The target is the YciI-like protein from Pseudomonas chlororaphis.

Target sequence: MLYAVHCFAEHFPNAFAEPRFGEHRAYWDASVCTLMSSQLFAADGVTLVGSFFVMRAQSLEQVRAFSLNDPFNKANLWKHIEVNPINVRVVNL

Starting antibody Fv, numbered sequentially along each chain: VH: EVKLEESGGGLVQAGGSMKLSCVASGFTLSNHYMNWVRQSPEKGLEWVAEILIKAVNYATHYAESVKGRFSISRDDSRSTVYLQMNNLRAEDTGIYYCTRESTDYGPVFEYWGQGTSVTVSS VL: DIVLTQSPASLAVSPGQRATISCRPSESLKNPLGNLVNWFQQKPGQPPKLLIYAASKLASGVPARFTGSGSGTDFSLNIHPMEEDDIAMYFCQQSYSEPATFGGGTKLEIK

All structures and binding outcomes here are computed, and none has been measured.

Does changing heavy-chain V to W at position 56 and light-chain L to I at position 36 compromise recognition of the target?

Prediction: Yes, severely. V56 in CDR-H2 rests against target A26 and Y27, and L36 in CDR-L1 against target L68, but the mutant cannot be placed reliably. Tryptophan may be too bulky beside the target helix, though either change could be responsible.

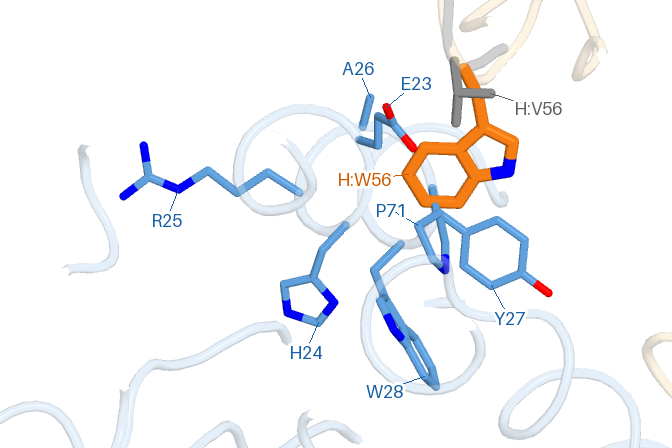
Heavy-chain V to W at position 56, overlaid on the earlier pose near target A26 and Y27, with the old side chain gray, the new one orange and target residues blue. Here and below, any dashes link polar atoms that lie close in one sampled model; the discussion ignores those that don't recur across predictions.

Would a mutant with heavy-chain T to I at position 103 and Y to L at position 105 bind less well than the best design so far?

Prediction: No, it would bind better, and both CDR-H3 changes are kept. T103 only grazes target A65 and N69, whereas I103 hydrogen-bonds to N69 through its backbone, suggesting a better-seated loop. Neither residue at 105 makes lasting contact, but the changes cannot be credited separately.

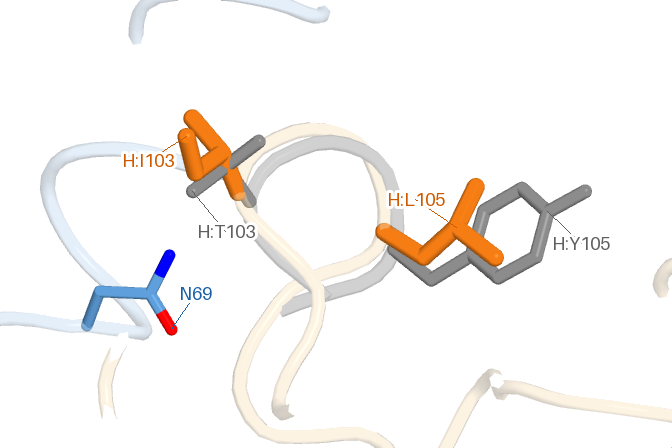
Heavy-chain T to I at position 103 and Y to L at position 105, with target N69.

How does a mutant with heavy-chain Y to W at position 33 bind compared with the best design so far?

Prediction: It binds more weakly. Y33 in CDR-H1 lies against target K74 and hydrogen-bonds to the backbone of target N69. Tryptophan touches target Y27, P71 and K74 but loses that bond, and heavy-chain S102 also lets go of N69. The tyrosine hydroxyl seems more valuable than a larger ring.

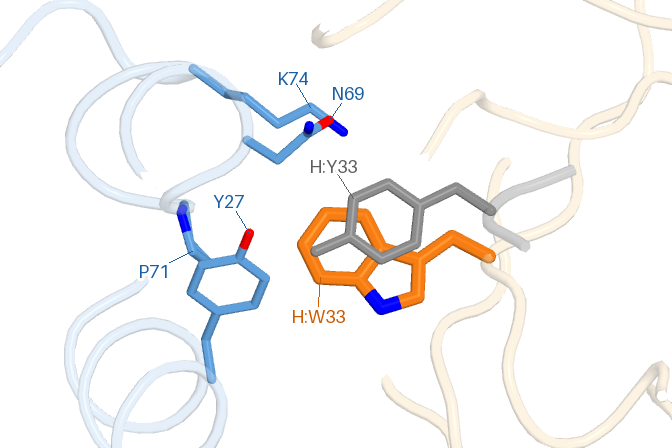
Heavy-chain Y to W at position 33, with target Y27, N69, P71 and K74.

Does heavy-chain E to L at position 101 compromise recognition?

Prediction: Yes, recognition suffers. E101 in CDR-H3 forms a salt bridge with target K74, which leucine hardly reaches. The bond from heavy-chain I103 to target N69 also disappears. The cost could come from the missing charge or from a poor fit of leucine.

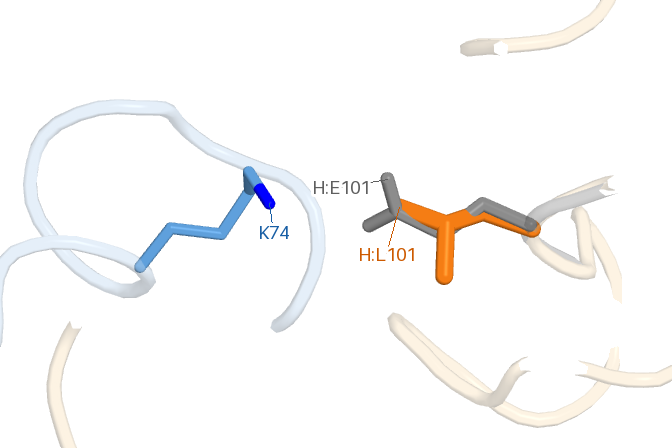
Heavy-chain E to L at position 101, with target K74.

Would heavy-chain L to Y at position 52 and G to R at position 106 give weaker binding than the best design so far?

Prediction: Yes, far weaker, with no dependable binding pose. L52 in CDR-H2 brushes target E23 and P71, and G106 in CDR-H3 brushes target A65, L68 and N69. Light contact need not mean spare room, and either larger side chain may crowd the interface.

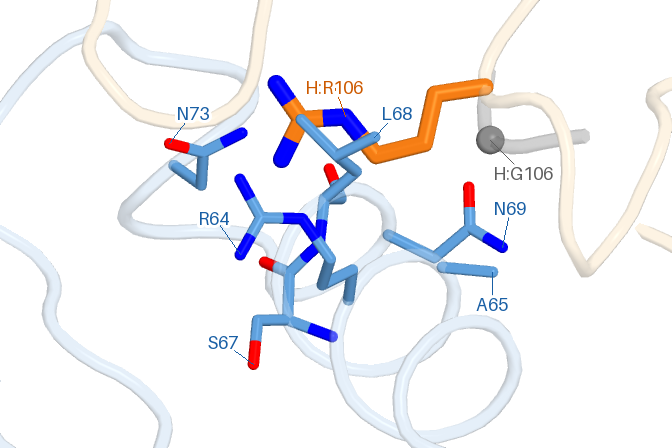
Heavy-chain G to R at position 106, overlaid on the earlier pose near target A65, L68 and N69.

How does a mutant with heavy-chain Y to M at position 33 and G to S at position 106 compare with the best design so far?

Prediction: It binds much more weakly, and its position on the target is uncertain. Methionine lacks the ring and hydroxyl that Y33 presents to target K74 and N69. Serine may restrict a loop shape that glycine allows.

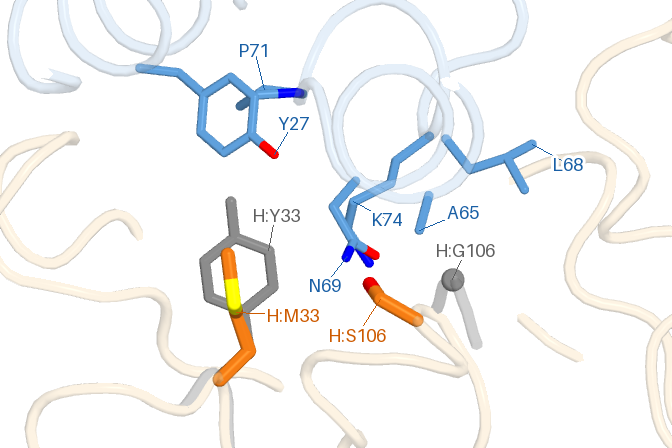
Heavy-chain Y to M at position 33 and G to S at position 106, overlaid on the earlier pose near target L68, N69 and K74.

Do light-chain L to I at position 36 and Y to F at position 96 compromise recognition?

Prediction: Yes, recognition is compromised. Isoleucine meets target L68 as leucine does. Phenylalanine, in CDR-L3, still lies against target N76 but cannot make tyrosine's hydrogen bond to it. That loss is a plausible cause, although the isoleucine may contribute.

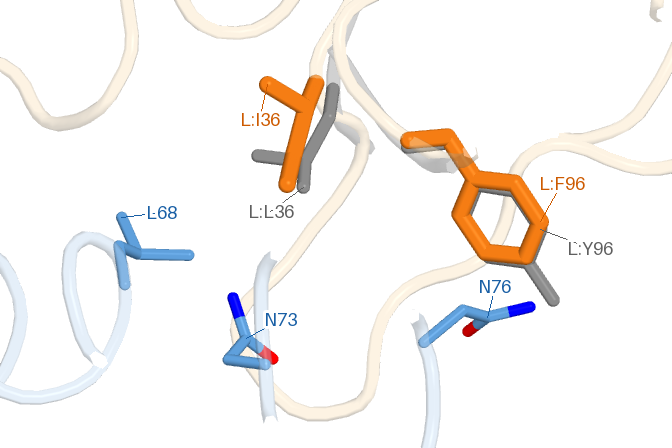
Light-chain L to I at position 36 and Y to F at position 96, with target L68, N73 and N76.

Would a mutant with light-chain P to G at position 32 bind less well than the best design so far?

Prediction: No, it would bind better, so the change is carried forward. P32 in CDR-L1 presses on the target strand at K79, H80 and I81, while glycine only skims H80 and I81. Heavy-chain H61 regains a hydrogen bond to target R20. Removing the rigid proline may let the loop settle more comfortably.

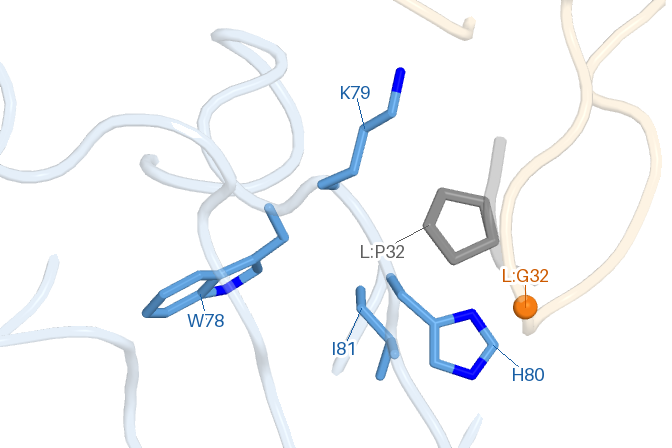
Light-chain P to G at position 32, with target K79, H80 and I81.

How does light-chain S to V at position 95 affect binding relative to the best design so far?

Prediction: Binding is about the same, and serine stays. Neither residue at this CDR-L3 position touches the target consistently, which probably explains the indifference.

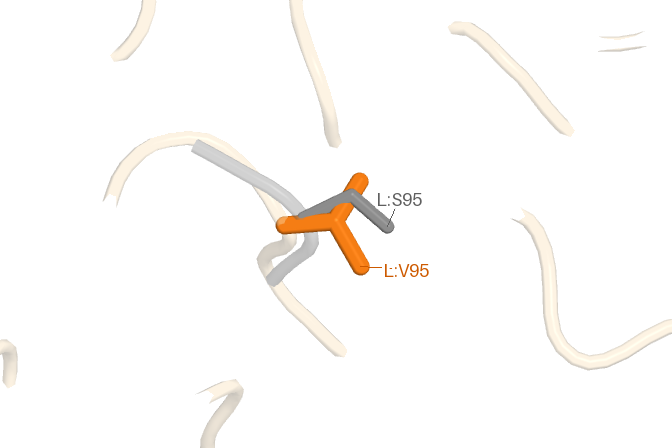
Light-chain S to V at position 95, with no target residue close enough to show.

Do heavy-chain E to T at position 101 and light-chain Y to K at position 96 compromise recognition?

Prediction: No, recognition improves, and both changes are kept. Threonine gives up the salt bridge to target K74 and only grazes target N69. Heavy-chain Y33 now lies against N69, while heavy-chain I103 loses its bond there. Lysine preserves the hydrogen bond and close contact with target N76. The contacts do not explain the gain, but they show that the E101 salt bridge is dispensable in this combination.

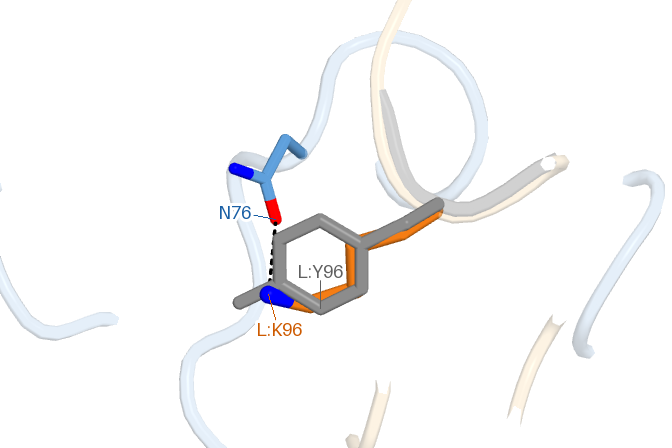
Light-chain Y to K at position 96, with target N76.

Would light-chain L to F at position 36 and E to I at position 98 give weaker binding than the best design so far?

Prediction: Yes, binding would be weaker. Phenylalanine maintains contact with target L68. In CDR-L3, isoleucine keeps the backbone hydrogen bond with target K74 but loses glutamate's salt bridges to target R20 and K74. Leaving these positive residues less well compensated is the likelier cause.

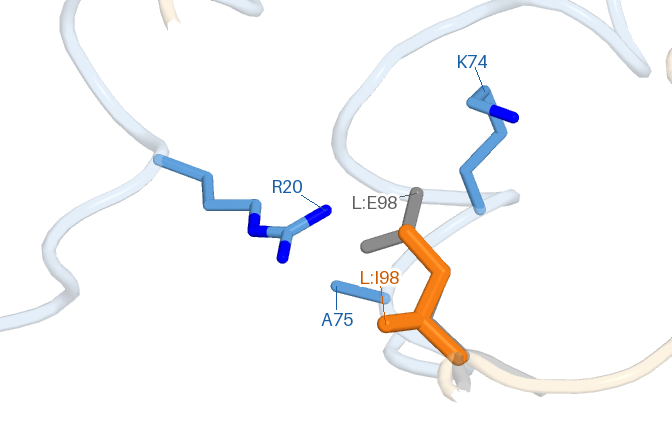
Light-chain E to I at position 98, with target R20, K74 and A75.

How does a mutant with heavy-chain L to W at position 52 and light-chain E to M at position 98 compare with the best design so far?

Prediction: It binds far more weakly. Tryptophan adds packing against target P71 and K74, but methionine cannot form the salt bridges of E98. Hydrogen bonds from heavy-chain H61 to target E23 and from light-chain K96 to target N76 also vanish. Added bulk and lost charge may both disturb this polar patch.

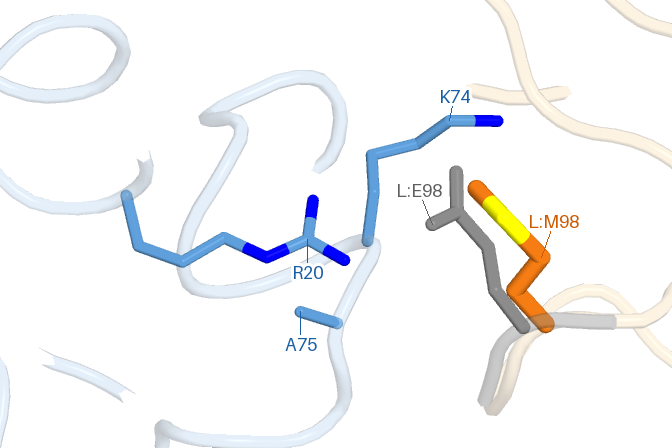
Light-chain E to M at position 98, with target R20, K74 and A75.

Do light-chain G to E at position 32 and K to Y at position 96 compromise recognition?

Prediction: Yes, recognition is poorer. Glutamate gains a hydrogen bond to target H80, but light-chain N31 loses its backbone bond with target I81 and light-chain L33 leaves target V83. The restored tyrosine touches target N76 without hydrogen-bonding to it. Either loss could outweigh the new bond.

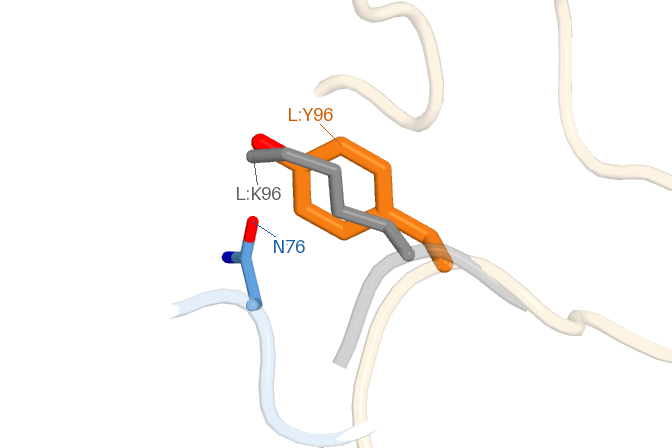
Light-chain K to Y at position 96, with target N76.

Would a mutant with heavy-chain E to S at position 50 and G to S at position 106 bind less well than the best design so far?

Prediction: Yes, much less well. E50 in CDR-H2 forms a salt bridge with target K74, which the short, neutral serine cannot replace. S106 only brushes target L68, and hydrogen bonds to target R20 and N76 are lost elsewhere. The missing charge probably matters, though S106 appears in an earlier much weaker mutant too.

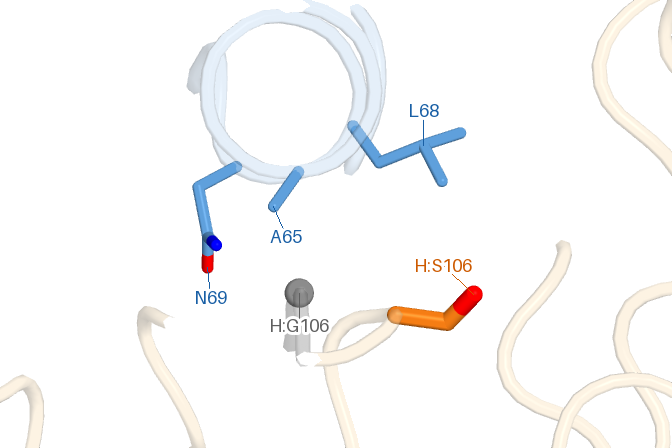
Heavy-chain G to S at position 106, with target A65, L68 and N69.

How does a mutant with heavy-chain G to Y at position 106 and light-chain K to R at position 96 compare with the best design so far?

Prediction: It binds more weakly. Tyrosine settles against target L68, and arginine keeps the bond to target N76 while adding one to the backbone of target W78. The backbone bond to target N69 moves from heavy-chain S102 to L105, hinting at an unfavorable shift of CDR-H3, but the contacts give no clear explanation.

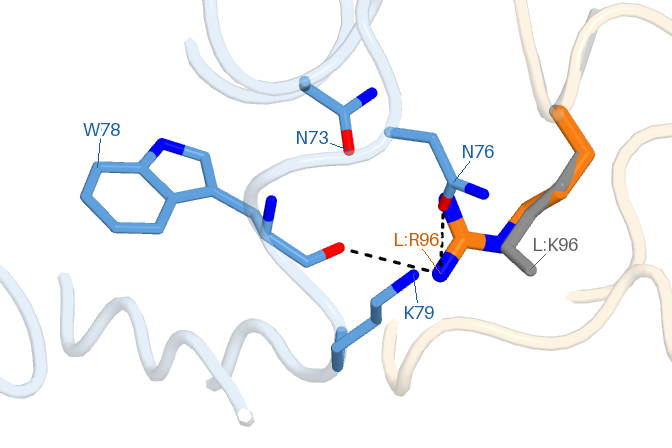
Light-chain K to R at position 96, with target N73, N76, W78 and K79.

The best design overall carries heavy-chain T101, I103 and L105 with light-chain G32 and K96. It is predicted to bind far better than the starting antibody, in a confidently modelled pose.

Final sequence: VH: EVKLEESGGGLVQAGGSMKLSCVASGFTLSNHYMNWVRQSPEKGLEWVAEILIKAVNYATHYAESVKGRFSISRDDSRSTVYLQMNNLRAEDTGIYYCTRTSIDLGPVFEYWGQGTSVTVSS VL: DIVLTQSPASLAVSPGQRATISCRPSESLKNGLGNLVNWFQQKPGQPPKLLIYAASKLASGVPARFTGSGSGTDFSLNIHPMEEDDIAMYFCQQSKSEPATFGGGTKLEIK

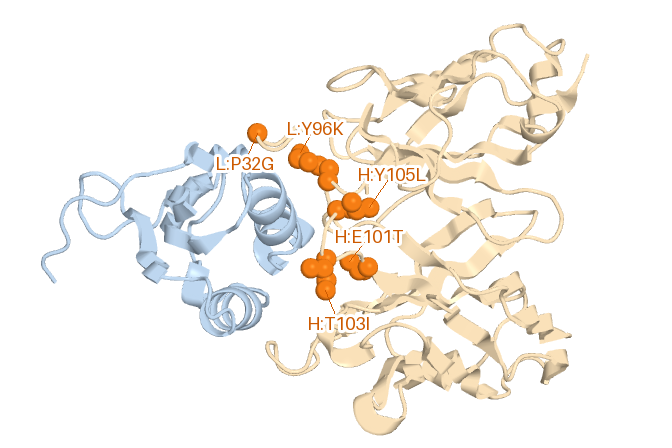
The final complex, with the target pale blue, the antibody pale orange and the changed side chains as orange spheres.

The predictions favor acidic side chains at heavy-chain 50 and light-chain 98, facing target K74 and R20. They favor tyrosine at heavy-chain 33 for the backbone of target N69, and a hydrogen-bond donor at light-chain 96 for target N76, with lysine in the best combination. Hydrophobic contact comes from light-chain L33 and L36 and heavy-chain P107 around target L68, and from heavy-chain V56 at target A26 and Y27. Glycine at light-chain 32 appears to let CDR-L1 fit the target strand at I81.

The predictions argue against leucine at heavy-chain 101, although threonine is accepted. They also discourage large aromatics at heavy-chain 52 and 56 and replacing heavy-chain G106, though each of these is tested only alongside another change. On this target, extra contact from a larger side chain repeatedly fails to improve predicted binding when established polar bonds are lost.